Side-chain edits at the interface of a nanobody designed against a YbjN domain-containing protein

The starting design is a 118-residue nanobody (VHH), modeled against the strands and adjoining loops of a YbjN domain-containing protein from Dysgonomonas capnocytophagoides.

Target sequence: MDILESCINYLTDRNIPVTSNNKGTYFEFEGISFYLVYPFEGGQIIQIFACDVLKLNKRNRTKALWVINKLNCDMNYANIKIGILDFHVLVFSEAVISDESDVGQLSTLTVSMHKAITEIRKQMKRRRGKKRRVIKE

Starting design: EVQLVESGGGLVQPGGSLTLSCAASGFTVSSYSMAWYRQAPGKKRELVAGIAVFGRIKYMDSVKGRFTISRDNAKNSVYLQMNSLRAEDTAVYYCAARYLFSGKLDYWGQGTLVTVSS

Computed backbone of the complex, before any changes:
């Protein structure tokens, strides 16, 4: 079973175009680009990444880390992860694909990731540049 | 200039151990999926072990429990600890790197020979 090809066919069968070139394999969903990453040839793991989420700088880094921690701790987002690579916030997840019936996880993960990205952007706008709150205990 | 340089191969007896090292230059291993592949004479190259950007590790079934892959971002290096070596582990071992979003494998080392002599 060619896992990457199966994932591409799943998406194209649902009228979601997939681009494959030297920059990667990706599709667009609700205004966000999602990358399919097959990290090990011969493996059964497909990963999904969204990398156009937020760029870190000195002004937003502390707030961004708190937002990331909040969502990573929120069990409503338990099926996705949020991380940082090269000063960029990434939202990502993975699926184990043993047969064709597992490929449907792509839809669930993509929707969950999109919701997380939307929430990150909302939280960063609401509190960006404002005074930090005093934590009451 | 990008390079992957393997070292640590050699001749060992069955049951012995070796540590392979892969030193990377010209790029940061933290942004790459790193893997060890091997190729025995007359056989296709096969994945031995891999470690992805955010730490997902995969081993081929025949090496599970005997081999351990690790990554040291500070030394920009990847290692393969090989224990309980068997004759069928004899092969040229290659370090490979793929950028997180690349559609193809980006870089390969020249390989290091491991010989397990019965």
């Amino acid at each position: 079973m060619d896992i990457l090809e199966s994932c591409i066919n799943y998406l194209t069968d649902r009228n979601i175009p997939v681009t494959s070139n030297n920059k990667g394999t990706y599709f667009e969903f609700e205004g966000i680009s999602f990358y399919l990453v097959y990290p090990f040839e011969g493996g059964q793991i497909i990963q999904i990444f969204a990398c156009d989420v937020l760029k870190l700088n000195k002004r937003n880094r502390t707030k961004a880390l708190w937002v990331i921690n909040k969502l990573n701790c929120d069990m409503n987002y338990a099926n996705i992860k949020i991380g940082i690579l090269d000063f960029h916030v990434l939202v990502f997840s993975e699926a184990v694909i043993s047969d064709e019936s597992d490929v449907g996880q792509l839809s669930t993960l993509t929707v969950s990731m999109h919701k997380a990205i939307t929430e990150i952007r909302k939280q960063m706008k609401r509190r960006r540049g404002k005074k930090r709150r005093v934590i009451k205990e | 200039e990008v390079q992957l340089v393997e070292s640590g191969g050699g001749l060992v007896q069955p049951g012995g151990s070796l540590t392979l090292s892969c030193a990377a230059s010209g790029f940061t291993v933290s942004s790459y999926s790193m893997a060890w592949y091997r190729q025995a004479p007359g056989k296709k190259r096969e994945l031995v072990a891999g470690i992805a950007v955010f730490g997902r590790i995969k081993y081929m079934d025949s090496v599970k429990g005997r081999f351990t892959i690790s990554r040291d971002n500070a030394k920009n290096s990847v290692y393969l600890q090989m224990n309980s070596l068997r004759a069928e582990d004899t092969a040229v071992y290659y370090c490979a790197a793929r950028y997180l979003f690349s559609g193809k494998l980006d870089y390969w080392g020249q390989g290091t020979l491991v010989t397990v002599s019965s």

Residues are numbered sequentially along each chain, not by an antibody scheme. All structures and effects on binding are computed estimates, and none has been tested by experiment.

In the binder's CDR2, Phe54 lies against target Phe49, Leu90 and Phe92, Val53 meets target Leu85, and Arg56 pairs with target Glu94. Binder Leu47, Ala52 and Lys58 gather around Phe40 in a target loop. From CDR3, Leu100 and Phe101 cover a largely nonpolar strand surface that includes target Tyr35, Val37 and Phe49, while Arg98 reaches the target backbone. Ser31 in CDR1 adds a hydrogen bond to target Asp86. Each round edits the working design, meaning the best one so far.

Round 1 makes the edit Arg98Leu in CDR3, and predicted affinity falls sharply. The arginine donates a hydrogen bond to the backbone of target Tyr38, which a leucine side chain cannot do. The edited binder has no reliable placement on the target, suggesting that the starting interface depends on this arginine.

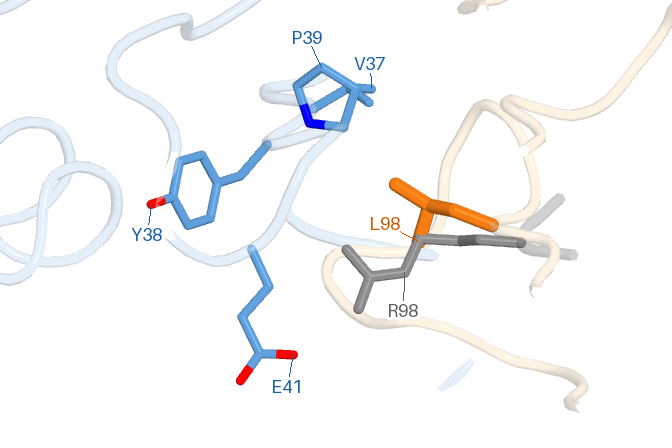
Arg98Leu, with the old side chain in gray, the new one in orange, and target Val37, Tyr38, Pro39 and Glu41 in blue. The close-ups each come from a single predicted structure, whose polar contacts are dashed; the text goes by what most predictions agree on, which may be fewer bonds.

Round 2 tries Arg56Lys in CDR2, which comes out far behind in the prediction. The arginine rests on target Ile45 and forms a salt bridge with target Glu94. With lysine, the modeled binding position is too uncertain to read contacts from, so keeping the positive charge is apparently not enough.

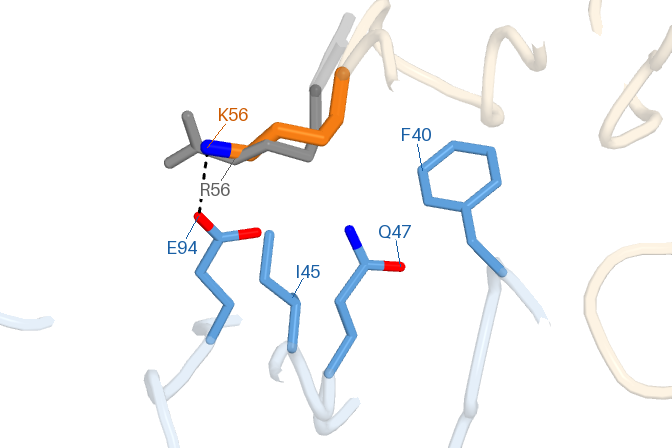
Arg56Lys beside target Phe40, Ile45, Gln47 and Glu94.

In round 3, Ser102Arg in CDR3 gives a poorer predicted binder. The serine only grazes target Asn22 and Gly24, and the arginine does little more, also brushing target Lys23. Placing a positive charge near that lysine without gaining a firm contact may account for the cost.

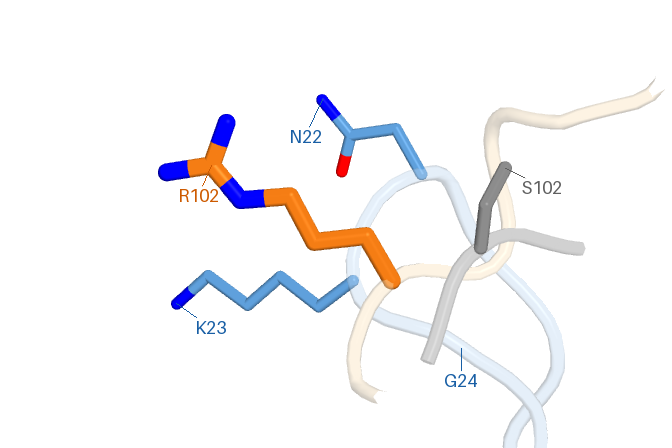
Ser102Arg near target Asn22, Lys23 and Gly24.

Round 4 introduces Phe101Asn in CDR3, and predicted affinity decreases. The phenylalanine contacts target Tyr35, Phe49 and Cys51, and its backbone hydrogen-bonds to that of target Gly24. Asparagine keeps only Tyr35, while binder Phe54 loses target Leu90 and binder Leu100 loses target Val37. A small polar amide seems a poor cover for this nonpolar surface.

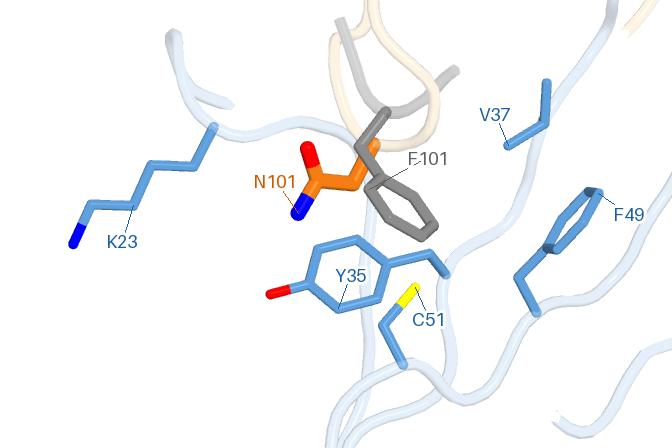
Phe101Asn with target Lys23, Tyr35, Val37, Phe49 and Cys51.

With Ser30Gly in CDR1, round 5 leaves predicted affinity about the same. Either residue only skims target Leu85, so the serine hydroxyl probably contributes little. The edit is not kept.

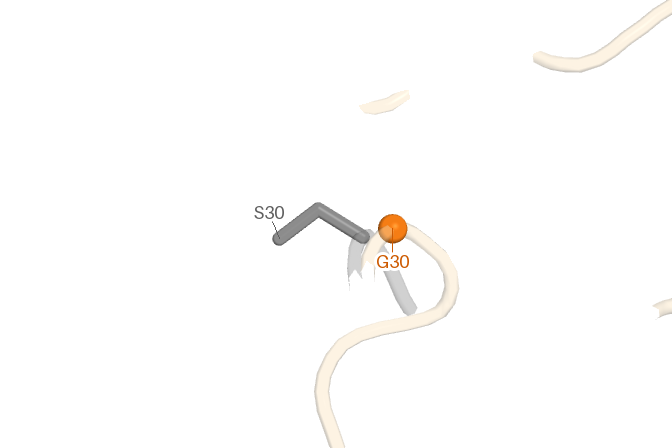
Ser30Gly, with no target residue near enough to be drawn.

Round 6 tests Arg56Thr, which comes out about level in the prediction and is not adopted. Threonine gives up the salt bridge and the contact with target Ile45, but it touches target Glu94 and hydrogen-bonds to it. Binder Ser31 loses its bond to target Asp86. Taken with the lysine result, this suggests that a well-placed partner for Glu94 matters more than charge.

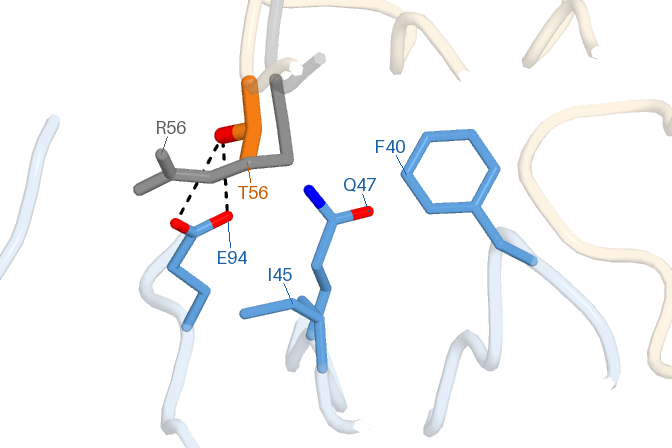
Arg56Thr beside target Phe40, Ile45, Gln47 and Glu94.

Round 7 makes the edit Lys58Tyr in CDR2, and predicted affinity rises. Both residues lie against target Phe40, but an aromatic ring plausibly offers it a broader, more rigid surface than a flexible charged chain does. Elsewhere, binder Arg56 settles against target Glu94 and binder Phe101 reaches target Val37, while binder Ser31 and Val53 let go of target Asp86 and Leu85, respectively. Tyr58 enters the working design.

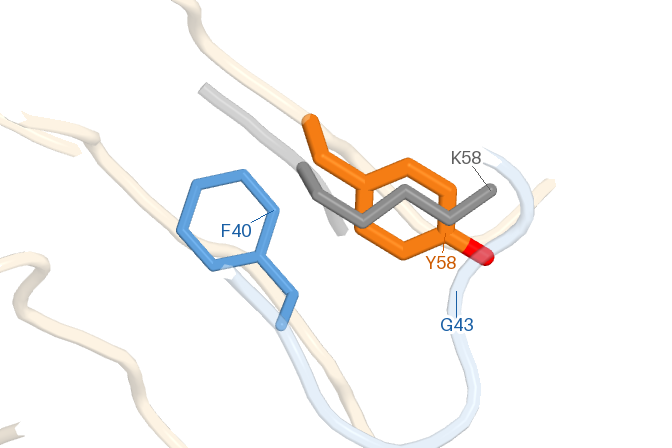
Lys58Tyr with target Phe40 and Gly43.

Round 8 tries Leu105Tyr in CDR3, which comes out ahead in the prediction. The leucine scarcely reaches target Glu41, whereas the tyrosine lies against it and hydrogen-bonds to the backbone of target Pro39 and Glu41. A ring tipped with a hydroxyl appears well suited to this loop, supplying both surface contact and a polar partner. Binder Tyr58 also gains target Gly43, and target Asn22 gains a backbone-to-backbone hydrogen bond with binder Gly103 and contact with binder Lys104. Binder Leu100 and Phe101 both lose target Val37. The working design now carries Tyr58 and Tyr105.

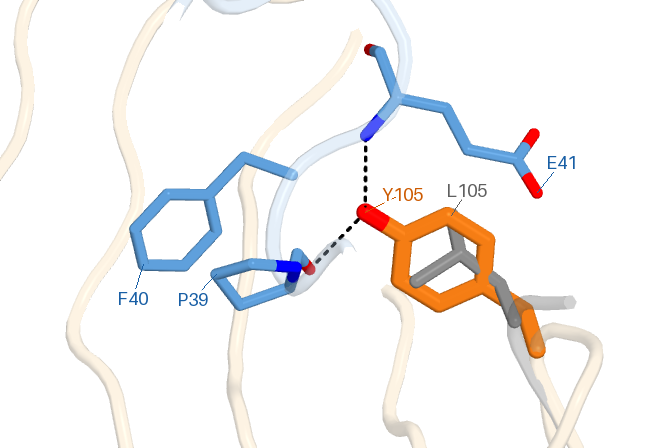
Leu105Tyr alongside target Pro39, Phe40 and Glu41.

In round 9, Gly50Phe in CDR2 gives a much poorer predicted binder. The glycine lightly touches target Phe40, and the new ring meets target Pro39 instead. Although some contacts form elsewhere, binder Ala52 loses target Phe40, binder Tyr58 loses target Gly43, and framework Tyr37 loses the hydrogen bond it makes to the backbone of target Glu41 in the working design. The added bulk probably unseats this target loop.

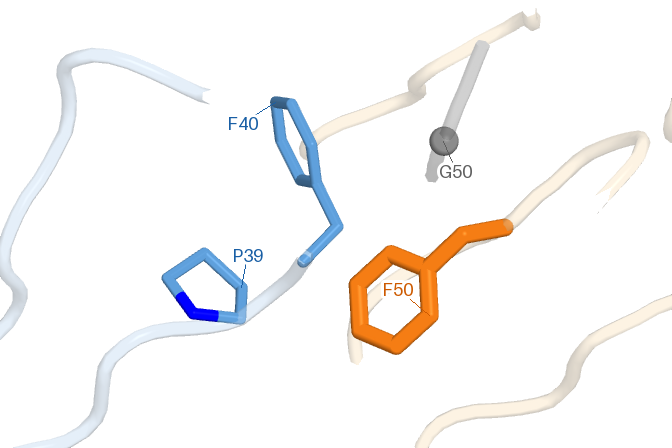
Gly50Phe next to target Pro39 and Phe40.

Round 10 introduces Phe101Leu, and predicted affinity is essentially unchanged. Leucine retains the contacts with target Tyr35, Phe49 and Cys51, while binder Arg98 gains target Pro39 and binder Phe54 loses target Leu90. Since leucine is tolerated where asparagine is not, nonpolar character seems more important than aromaticity. The working design keeps Phe101.

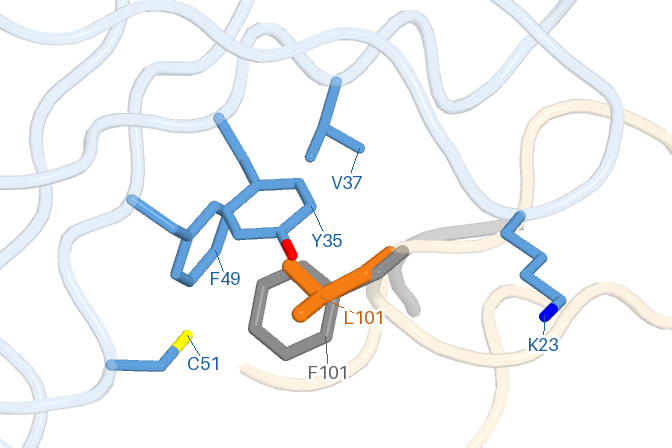
Phe101Leu with target Lys23, Tyr35, Val37, Phe49 and Cys51.

Gly103Arg in CDR3, the edit of round 11, comes out roughly even in the prediction and is set aside. The glycine's backbone bond to target Asn22 disappears, and the arginine only brushes target Ser20 and Thr25. Binder Lys104 leaves Asn22, and binder Arg98 and Tyr105 loosen their hold on target Glu41. New contacts may compensate, as binder Phe54 meets target Gly83 and binder Leu100 and Phe101 regain target Val37.

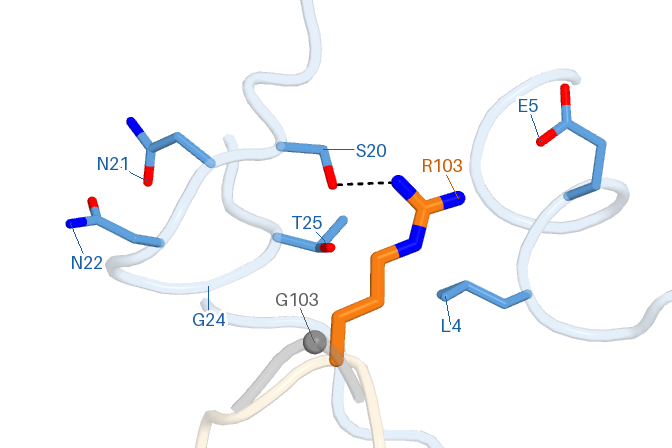
Gly103Arg with nearby target residues, including Ser20, Asn22, Gly24 and Thr25.

Round 12 tests Ala52Phe in CDR2, and predicted affinity decreases greatly. The alanine's methyl group sits against target Phe40, while the phenylalanine also reaches target Pro39, Gln47 and Phe49. These wider contacts do not explain the result, though the ring may crowd a space that fits only a small side chain.

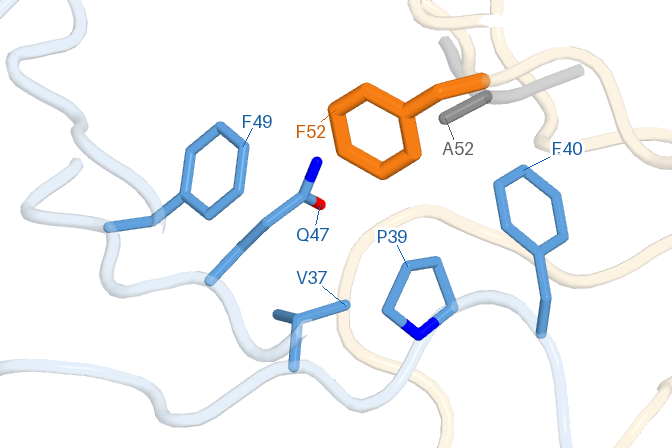
Ala52Phe among target Val37, Pro39, Phe40, Gln47 and Phe49.

Round 13 applies Arg98Leu to the current working design, and predicted affinity holds about steady. Here the arginine bonds to the backbone of target Tyr38 and also lies against target Glu41, forming a salt bridge. Leucine trades these for contact with target Pro39, and binder Tyr105 no longer rests on Glu41. The contrast with round 1 suggests that the added tyrosines secure this loop well enough to make the arginine dispensable. With nothing gained, Arg98 stays.

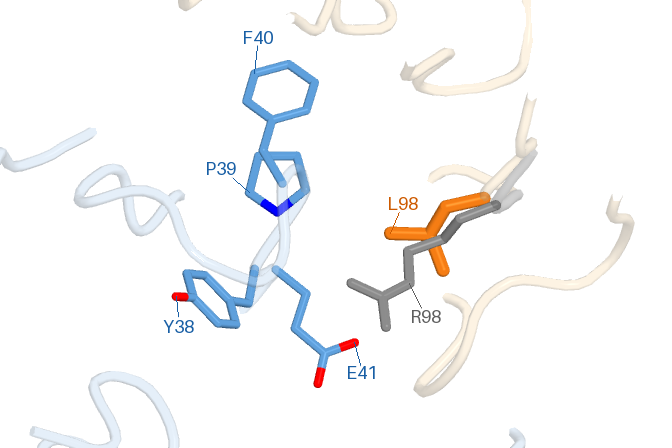
Arg98Leu beside target Tyr38, Pro39, Phe40 and Glu41.

In round 14, Phe54Tyr in CDR2 comes out far behind in the prediction. Either ring contacts target Phe49, Leu90 and Phe92, but with tyrosine, target Glu41 loses its hydrogen bond to binder Tyr37 and its salt bridge to binder Arg98. Binder Tyr58 also loses a contact with target Ile45. A hydroxyl is probably costly to bury in this hydrophobic patch, and accommodating it may shift the binder.

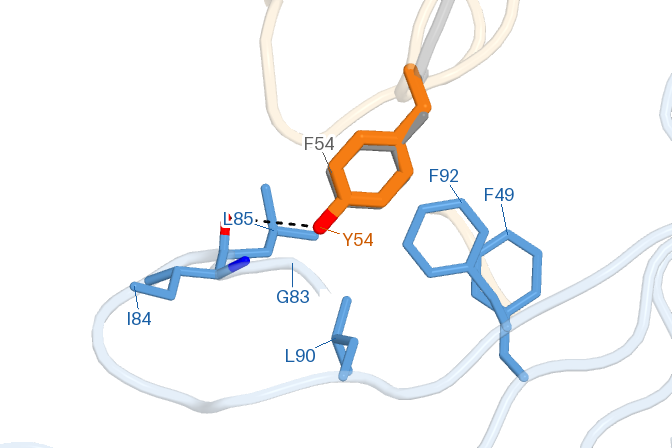
Phe54Tyr with surrounding target residues, including Phe49, Leu85, Leu90 and Phe92.

Round 15 makes the edit Phe101Tyr, and predicted affinity falls. Tyrosine keeps target Tyr35 and Cys51 but loses target Phe49. Binder Tyr37, Arg98 and Tyr58 suffer the same losses as in round 14, although new contacts form with target Glu41 and Gly42. With asparagine and tyrosine both behind and leucine level, the position appears to prefer a wholly nonpolar side chain.

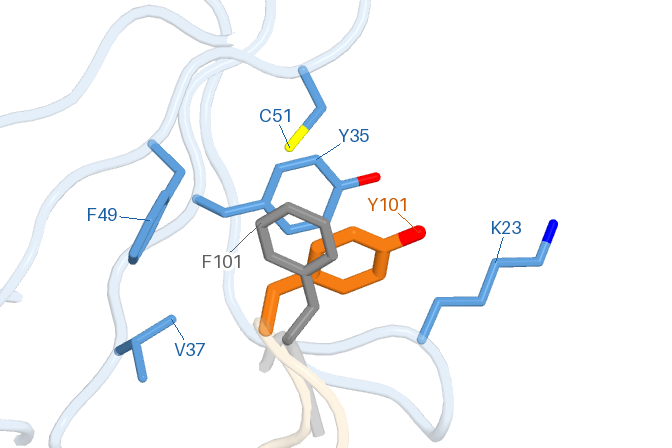
Phe101Tyr with target Lys23, Tyr35, Val37, Phe49 and Cys51.

Round 16 tries Ser31Ile in CDR1 and yields a comparable predicted binder. Isoleucine turns a glancing contact with target Leu85 into a fuller one, but this nonpolar pairing seems to add little, perhaps because it lies at the rim of the site. The edit is not carried forward.

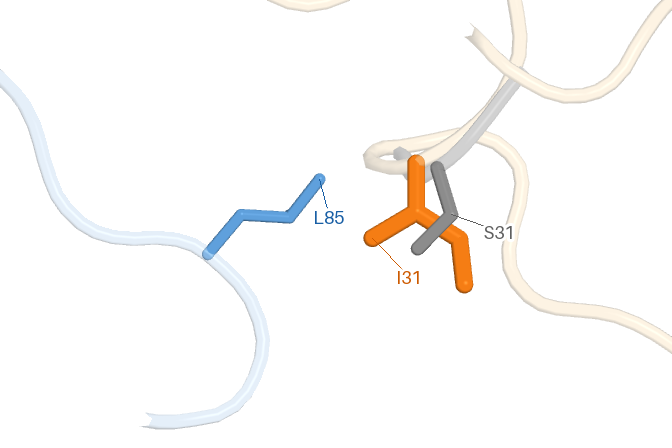
Ser31Ile next to target Leu85.

With Leu100Arg in CDR3, round 17 sees predicted affinity fall steeply. The leucine rests on target Phe49, whereas the arginine lies against target Leu85 and forms a salt bridge with target Asp86. Despite some gains elsewhere, binder Tyr37 and Arg98 lose their bonds to the target backbone, and binder Tyr58 loses target Ile45. The new charge pair apparently cannot repay the lost hydrophobic contact and the weaker hold on the loop.

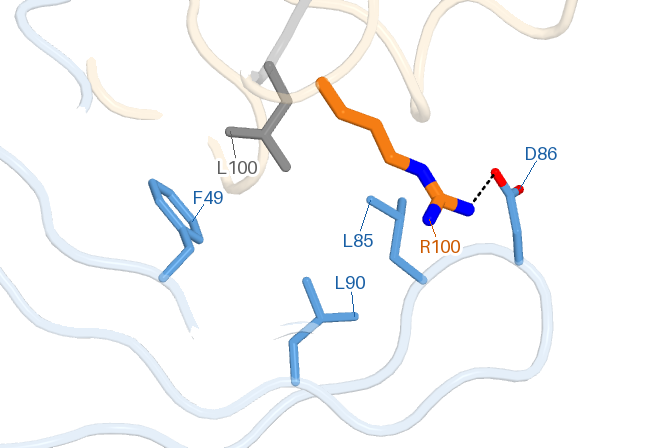
Leu100Arg with target Phe49, Leu85, Asp86 and Leu90.

Round 18 introduces Ser33Pro in CDR1, giving a far poorer predicted binder. The serine lightly touches target Pro39 and Phe40, and the proline makes no consistent target contact. Other contacts appear, but binder Tyr37, Ala52 and Tyr58 lose the same interactions with the target loop as in round 9. Proline restricts the backbone and lacks an amide hydrogen, so it may distort the surface that receives this loop.

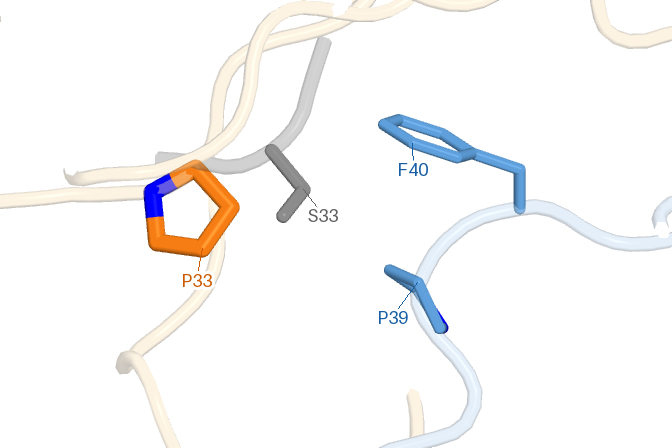
Ser33Pro near target Pro39 and Phe40.

The best design overall is the working design from round 8, carrying Lys58Tyr and Leu105Tyr. It is a far better predicted binder than the starting design, and its interface is modeled with confidence.

Final design: EVQLVESGGGLVQPGGSLTLSCAASGFTVSSYSMAWYRQAPGKKRELVAGIAVFGRIYYMDSVKGRFTISRDNAKNSVYLQMNSLRAEDTAVYYCAARYLFSGKYDYWGQGTLVTVSS

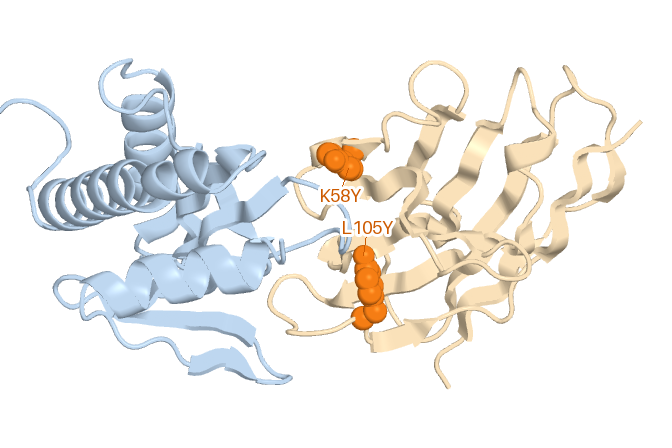
The whole final complex, with the target in pale blue, the binder in pale orange, and the side chains of binder Tyr58 and Tyr105 as orange spheres.

Against this target, the predictions favor a binder that holds the loop from Tyr38 to Gln44 while covering the hydrophobic strands around Phe49. At the loop, they favor tyrosine at binder positions 58 and 105. In the final model, Tyr58 contacts target Phe40, Gly43, Gln44 and Ile45 and bonds to the backbone of Gln44, while Tyr105 bonds to the backbone of target Pro39 and Glu41. Binder Tyr37, Leu47, Ala52 and Arg98 support this hold, and binder Gly103 and Lys104 engage target Asn22. On the strands, the predictions favor nonpolar binder side chains: phenylalanine at 54, leucine at 100, and either at 101. Binder position 56 can serve target Glu94 with arginine or threonine.

The edits predicted to be worth avoiding are polar or charged groups at binder positions 54, 100 and 101, bulky rings in place of Gly50 or Ala52, proline at 33, lysine at 56 and arginine at 102. Leucine at 98 is predicted to be very costly in the starting design but tolerated once both tyrosines are in place.